# Mutating a minibinder against a DUF4279 protein from Litoreibacter albidus

Target, a DUF4279 domain-containing protein: MNAVANYFDVELLIRHPKLSADEITKTLDLTPDVSFNVGEQRVTPVGTTLDGKYRHSSWSLSWQFVSEKRFFACVESVLNKLKPKQSFFVQIAEEGGKTMLNLKLYGRVHSGDVGTMKLIEALKQMEILLGLEVFPDWDEAEESLNTLARQAQKMN

Starting binder, 78 residues: MRKRIVMELEEYDLDKIDETLGHLEETLEAAAKLPNATVEVRVPPSLSEADRERVRELLKKHRKPGNRNLMSPQPDFD

The two are predicted to dock like this:
């Protein structure tokens, strides 16, 4: 029912050449949305076999922010939740893994925010990359917004 | 909650690009039956511009209101 198109997601993405996604889940005490384990047979999401095995574990979890406008503040909020596990993120980097907080911005509206030095310092201390992906002029998002506008008018 | 469906491509999938795109289309067809799904295909940096355009065409072909079909780069490990 609530199909509101949000402006952005913050995604924690971890790729690791040796640790399994289960080990990452256990250590972080966070259940991922999507995970693949290094060394396992590759398959499509519908179960069709692909050639080869995953060369890295992939572990990702996204937070959707519907009513929030300050996306760097939201990145900082997620980072603060991860802070107690700082030594693990440092270990990931030392073992050849990569960790990223990926900011995904959707839609055609003007977006902007200001990042703080506190955010930059925290990312550096935790060996976490900050990614940015922008999906402007997304027809799917526009169609979703038009649908919600019609539904909102009916409720008035 | 929006369901996330992710297909990660590897470098050797590019040697079989027609077959790989067939698998992507199969995934997109299945996802189109779900409300409010996000399909994300993670592509290696070496995917040619011509093949990126083929991916974009498939994402557009299977677009459904309320769903998101995204192409994203894989993080670089080198």
């Amino acid at each position: 029912m609530n199909a509101v198109a949000n402006y952005f997601d913050v995604e924690l993405l971890i790729r690791h050449p040796k640790l399994s996604a289960d080990e990452i889940t256990k250590t972080l005490d966070l259940t991922p949305d999507v995970s693949f384990n290094v060394g396992e047979q590759r398959v499509t999401p519908v179960g069709t076999t692909l050639d080869g095995k995953y060369r890295h574990s992939s572990w990702s979890l996204s937070w959707q922010f519907v009513s929030e406008k300050r996306f760097f503040a939201c990145v900082e909020s997620v980072l603060n939740k991860l802070k107690p596990k700082q030594s693990f993120f440092v270990q990931i980097a030392e073992e050849g893994g990569k960790t990223m907080l990926n900011l995904k911005l959707y839609g055609r509206v003007h977006s902007g925010d200001v990042g703080t030095m506190k955010l930059i310092e925290a990312l550096k201390q935790m060996e976490i990359l900050l990614g940015l992906e922008v999906f402007p002029d997304w027809d799917e998002a526009e169609e979703s917004l038009n649908t919600l506008a019609r539904q909102a008018q009916k409720m008035n | 909650m929006r369901k996330r469906i992710v297909m990660e491509l590897e470098e050797y999938d590019l040697d079989k690009i027609d077959e790989t795109l067939g698998h992507l289309e199969e995934t997109l067809e299945a996802a189109a039956k779900l409300p409010n799904a996000t399909v994300e295909v993670r592509v290696p940096p070496s995917l040619s511009e011509a093949d990126r355009e083929r991916v974009r065409e498939l994402l557009k072909k299977h677009r459904k209101p309320g769903n998101r079909n995204l192409m994203s780069p894989q993080p670089d490990f080198d």

The site was mostly a face of β-strands, mixing charged residues (target E11, R15, D33, E133) with hydrophobic ones (target V34, F36, M100, F135), beside a loop carrying target R42, P45 and D51. All structures and outcomes here were computed, and none was measured. Each design was compared with the best so far, the working design. Residues belong to the binder unless marked as the target's.

## R4L/E26L/L70F

R4, in the first strand, formed salt bridges with target E11 and D33. Helical E26 hydrogen-bonded to target T48, and L70 lay against target F135. The combination was predicted to be damaging. F70 kept its contact, but L4 only grazed target V34 and L26 lost touch, so the leucines apparently gave up interactions without replacing them.

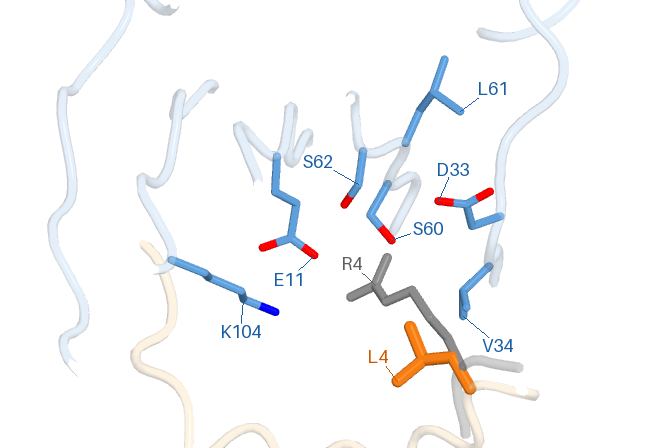
R4L near target E11, D33 and V34, with the old side chain gray, the new one orange and target residues blue. These views use one predicted model apiece and draw its polar contacts as dashes; some don't hold up in repeat predictions, and the text doesn't count them.

## E8V/R42A/R63P

E8 and R42, on the first and second strands, paired with target R15 and E11 respectively, and both hydrogen-bonded to target S58. Loop residue R63 touched target E140. This design was computed to be strongly unfavorable. V8 kept only packing against target F36, while A42 and P63 made no lasting contact. Stripping out the polar network was the likely cost.

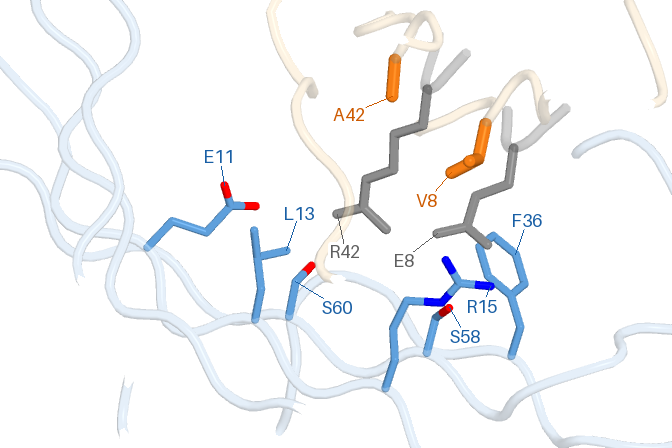
E8V and R42A with target E11, R15, F36 and S58.

## R4W/Q74L

Besides its salt bridges, R4 sat near the like-charged target K104. Q74, in the C-terminal loop, just brushed target R15. The pair was predicted to be advantageous and became the working design. W4 rested on target D33 and S62, and L74 on target R15. A broad ring may compensate for lost salt bridges better than leucine, though L74 could equally explain the gain.

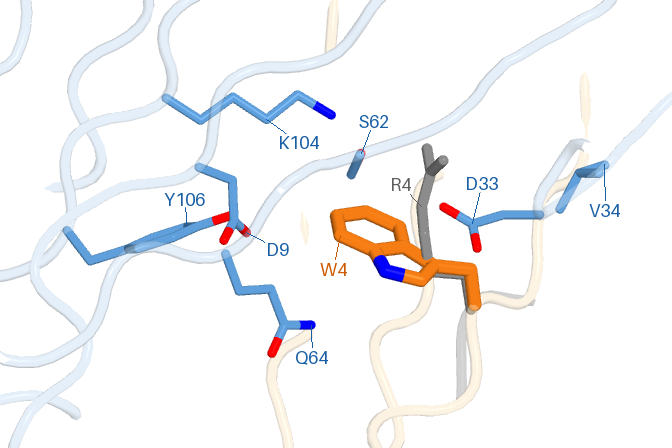
R4W among target D33, V34, S62 and K104.

## W4F/L14I/P73F

W4 lay on target D33 and S62, L14 in the first helix had no regular target partner, and P73 in the third strand touched target E133. Computed to be favorable, all three mutations were carried forward. F4 stayed on target D33, I14 remained off the interface, and R2 gained a salt bridge to target D9. F73 made a backbone hydrogen bond to target E133, plausibly because replacing proline frees an amide NH.

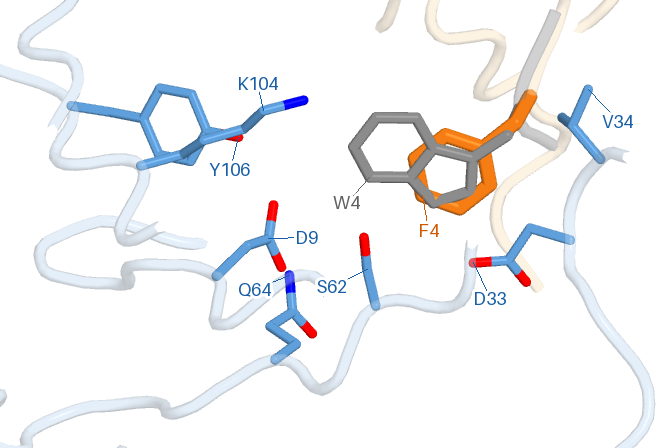
W4F beside target D9, D33 and V34.

## E8F/E10I

E8 engaged target R15, F36 and S58, while loop residue E10 leaned on target R42. The prediction was that these mutations were damaging. The binder shifted, F8 landed on target T44, and I10 lost contact. The E8 salt bridge may have helped hold the first strand in place.

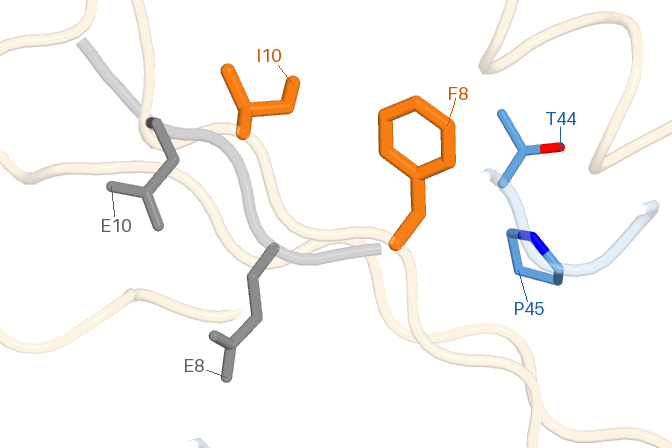
E8F and E10I near target T44 and P45, with the old binder laid onto the new pose.

## R42A/F77W

R42 bonded to target E11 and S60, and F77, near the C-terminus, lay against target R15 and K98. Together the mutations were computed to be unfavorable. W77 kept the same partners whereas A42 had none, making the missing arginine the likelier cause.

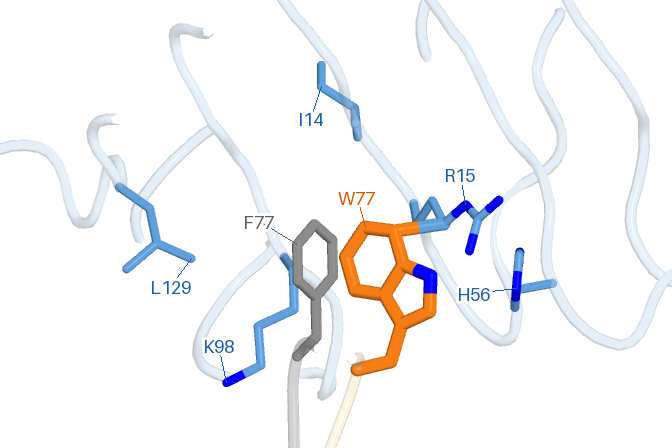
F77W beside target R15, K98 and L129.

## I5L/R68K/F77W

I5 sat on target P45, R68 in the third strand contacted target Y7 and Y106, and F77 lay on target R15 and K98. This set was predicted to be advantageous and became the working design. L5 kept its contact, K68 added packing against target Y7, and W77 reached target L129. The extra nonpolar contact probably helped, and the result supported blaming R42A in the previous design.

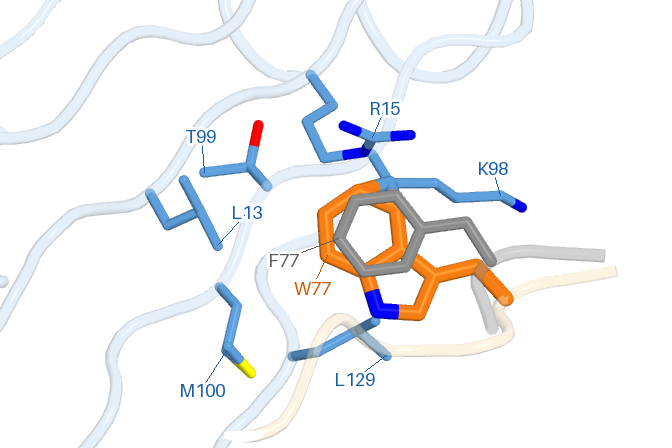
F77W with target R15, K98, M100 and L129.

## F4H/L5F/L74F

F4 covered target D33 and V34, L5 met target P45, and L74 met target R15. The design was computed to be unfavorable. Both new phenylalanines kept the old partners, but H4 scarcely reached target V34. Its smaller, more polar ring may have covered that surface poorly.

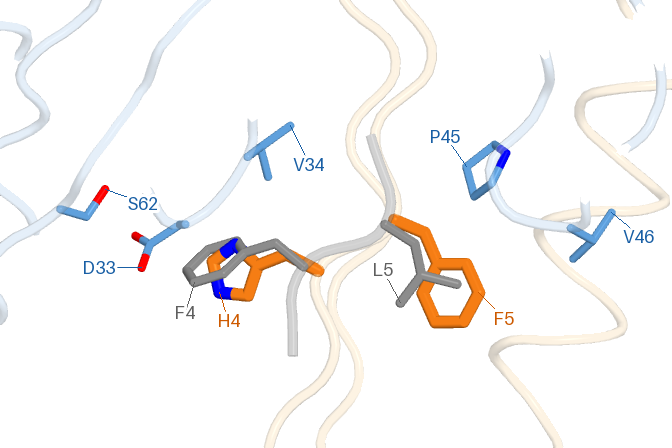
F4H and L5F near target D33, V34 and P45.

## S72P/P75L

S72 skimmed target E133 and F135, and P75 rested on target M100. These mutations were predicted to be tolerated, with no real change, and were not kept. P72 settled on target F135 and L75 also reached target R15 and K98. Those gains were perhaps offset, as F73 left target M100 and R42 lost its bond to target S58.

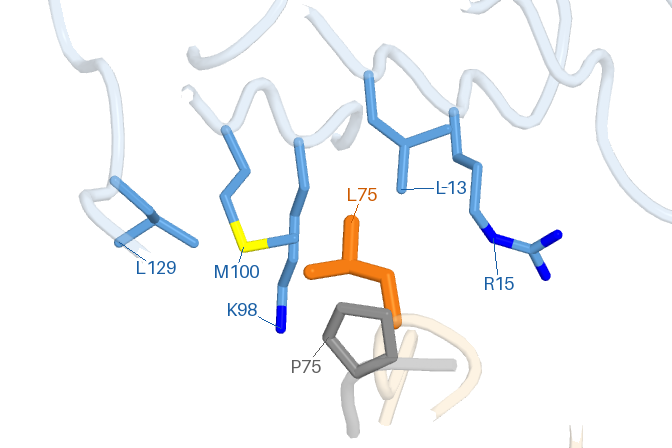
P75L among target R15, K98 and M100.

## F4Q/D13R/E26Y

F4 lay over target D33 and V34, helical D13 formed a salt bridge with target R42, and E26 contacted target V46 and T48. The trio was predicted to be damaging. Q4 hardly touched the target, and Y26 lost the hydrogen bond. R13 paired with target D51 but brought a positive charge beside target R42. Any of these could have contributed.

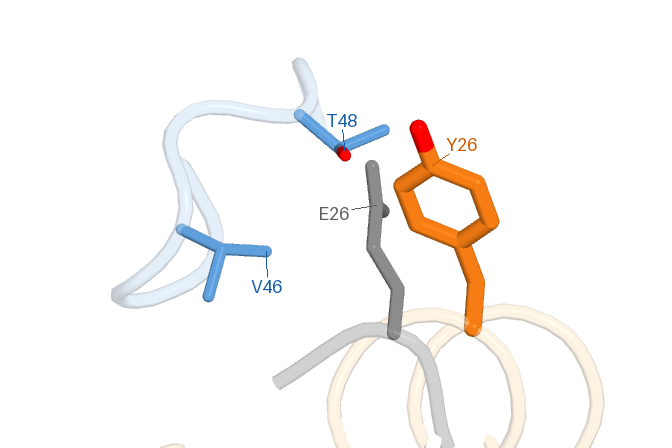
E26Y beside target V46 and T48.

## E8L/S72K/W77Y

E8 paired with target R15, S72 made only glancing contact, and W77 spanned target R15, K98 and L129. The outcome was computed to be unfavorable. K72 gained salt bridges to target E11 and E133, and L8 lay on target F36 and Y54. That apparently did not repay losing the E8 salt bridge, the contact with target L129 and the packing of F73.

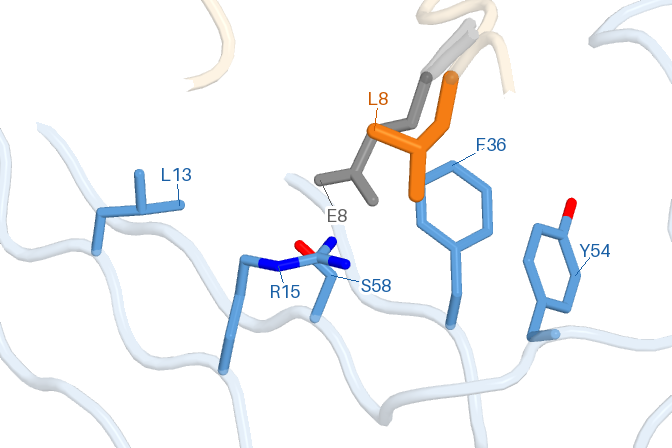
E8L with target R15, F36, Y54 and S58.

## K16S/L70I/F73P

Loop residue K16 paired with target D51, L70 lay on target Y106 and F135, and F73 on target M100 and E133. This combination was predicted to be damaging. S16 lost contact, and I70 traded target Y106 for target K104. P73 gave up target M100 and the backbone hydrogen bond, a plausible cause since proline cannot donate one.

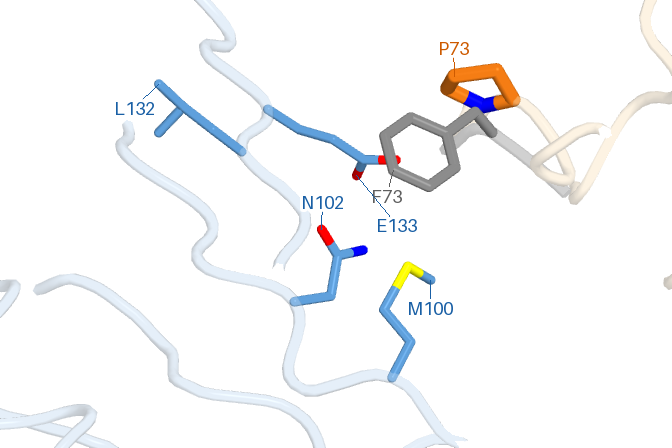
F73P near target M100 and E133.

## R2Q/R42D

R2, near the N-terminus, formed a salt bridge with target D9, as R42 did with target E11. Replacing both was computed to be unfavorable. Q2 hydrogen-bonded to target Q64, but D42 found no partner. A short acidic side chain seems ill suited to a position facing glutamate.

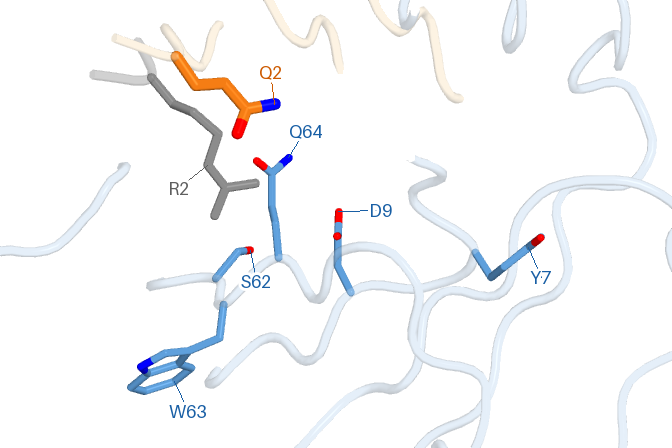
R2Q near target D9 and Q64.

## R2N/K16L/F73W

R2 and K16 paired with target D9 and D51, and F73 lay on target M100 and E133. The mutations were predicted to be damaging. N2 bonded to target Q64, but both salt bridges disappeared. W73 kept the backbone bond without the packing, suggesting that side-chain fit also mattered there.

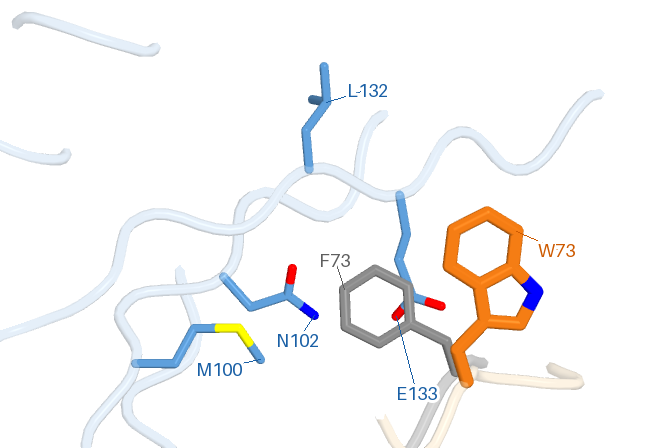
F73W beside target M100 and E133.

## E10S/K16N

E10 by now only brushed target R42 and R55, while K16 still paired with target D51. The pair was predicted to be tolerated, leaving the working design unchanged. S10 grazed target R42 and N16 made no lasting contact. The K16 salt bridge thus looked dispensable, pointing to the accompanying mutations in the earlier K16 designs.

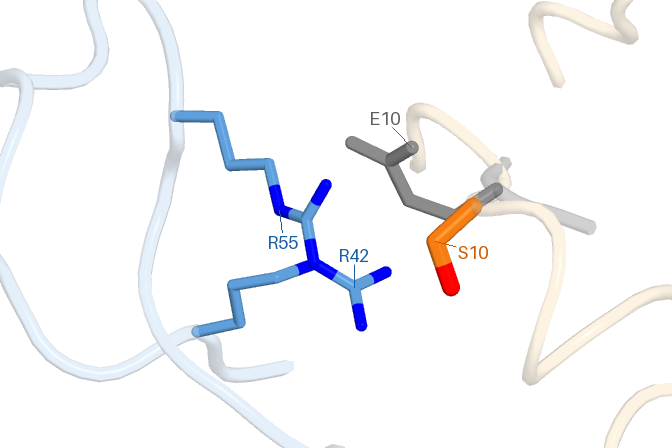
E10S near target R42 and R55.

## D13W/M71S/S72N

D13 paired with target R42, while M71 and S72 lightly touched target E133 and F135. This design was computed to be strongly unfavorable. W13 lay against target R42 and L50 without a complementary charge. S71 stayed marginal and N72 met target E133, but F73 lost its packing. Either the missing salt bridge or the disturbed third strand could have been responsible.

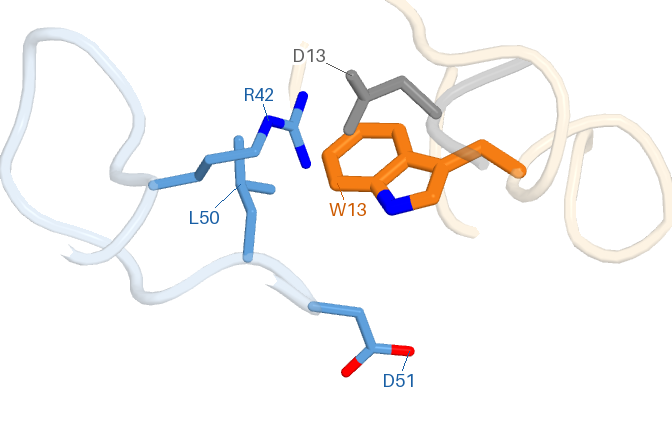
D13W among target R42, L50 and D51.

## F4R/L74Q/W77F

F4 covered target D33 and V34, L74 lay on target R15, and W77 extended to target L129. Restoring the starting residues was predicted to be damaging. R4 regained its salt bridges and Q74 hydrogen-bonded to target R15, so lost polar bonds did not explain it. Possibly the cost lay in R4 nearing target K104, or in F77 trading target L129 for target H56 and G97.

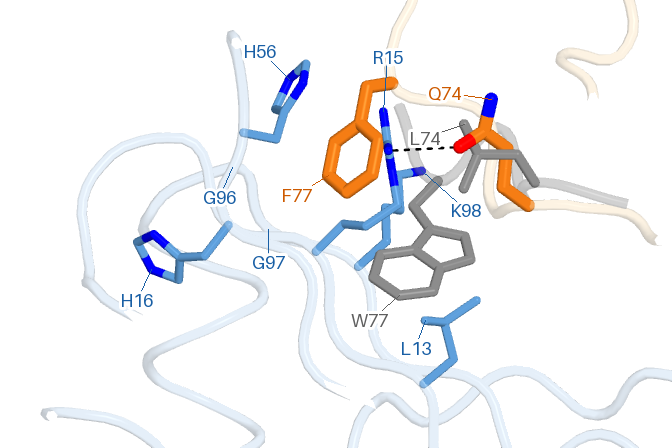
W77F and L74Q near target R15, H56 and K98, with the old binder laid onto the new pose.

## R63N/F73P/W77F

R63 now paired with target D139, F73 was backbone-bonded to target E133, and W77 reached target L129. The mutations were computed to be strongly unfavorable. None of those interactions survived, and the binder shifted, pulling F4 off target D33 and V34. Weakening several anchors together probably destabilized the pose.

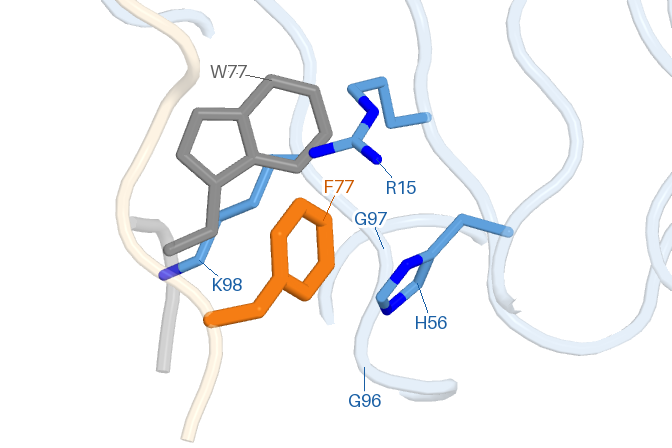
W77F near target R15, H56 and K98, with the old binder laid onto the new pose.

## What this target wants from a binder

The best design came from I5L/R68K/F77W and also carried R4F, L14I, P73F and Q74L. Its modelled interface was confident, and it was predicted to be strongly advantageous relative to the start.

Final binder: MRKFLVMELEEYDIDKIDETLGHLEETLEAAAKLPNATVEVRVPPSLSEADRERVRELLKKHRKPGNKNLMSFLPDWD

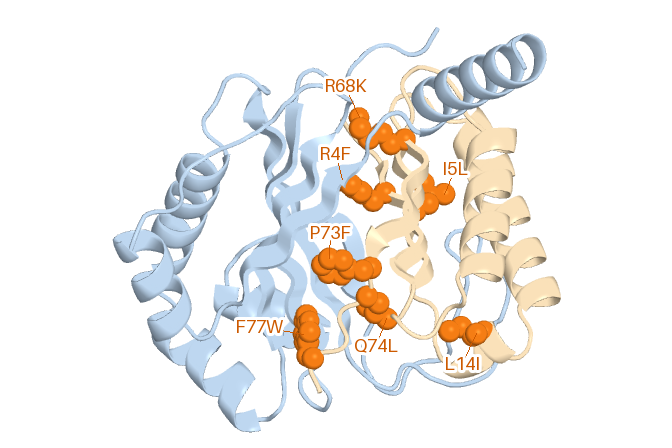
The final complex, with the target pale blue, the binder pale orange and side chains that differ from the start as orange spheres.

Mutations always came in groups, so each position's role is inferred. The predictions favor keeping complementary charges: E8 opposite target R15, D13 opposite target R42, and arginines at binder positions 2, 42 and 63 opposite target D9, E11 and D139.

Around these, they favor nonpolar packing: phenylalanine or tryptophan at position 4 over target D33, L5 on target P45, L70 on target F135, L74 along target R15, and W77 reaching target L129. K68 suited target Y7 and Y106, while F73 offered both a backbone bond to target E133 and a fit against target M100. Positions 10, 16, 72 and 75 accepted some substitutions.

The predictions argue against hydrophobic residues at 8, removing the charge at 13 or 42, proline at 73, and leucine or polar side chains at 4.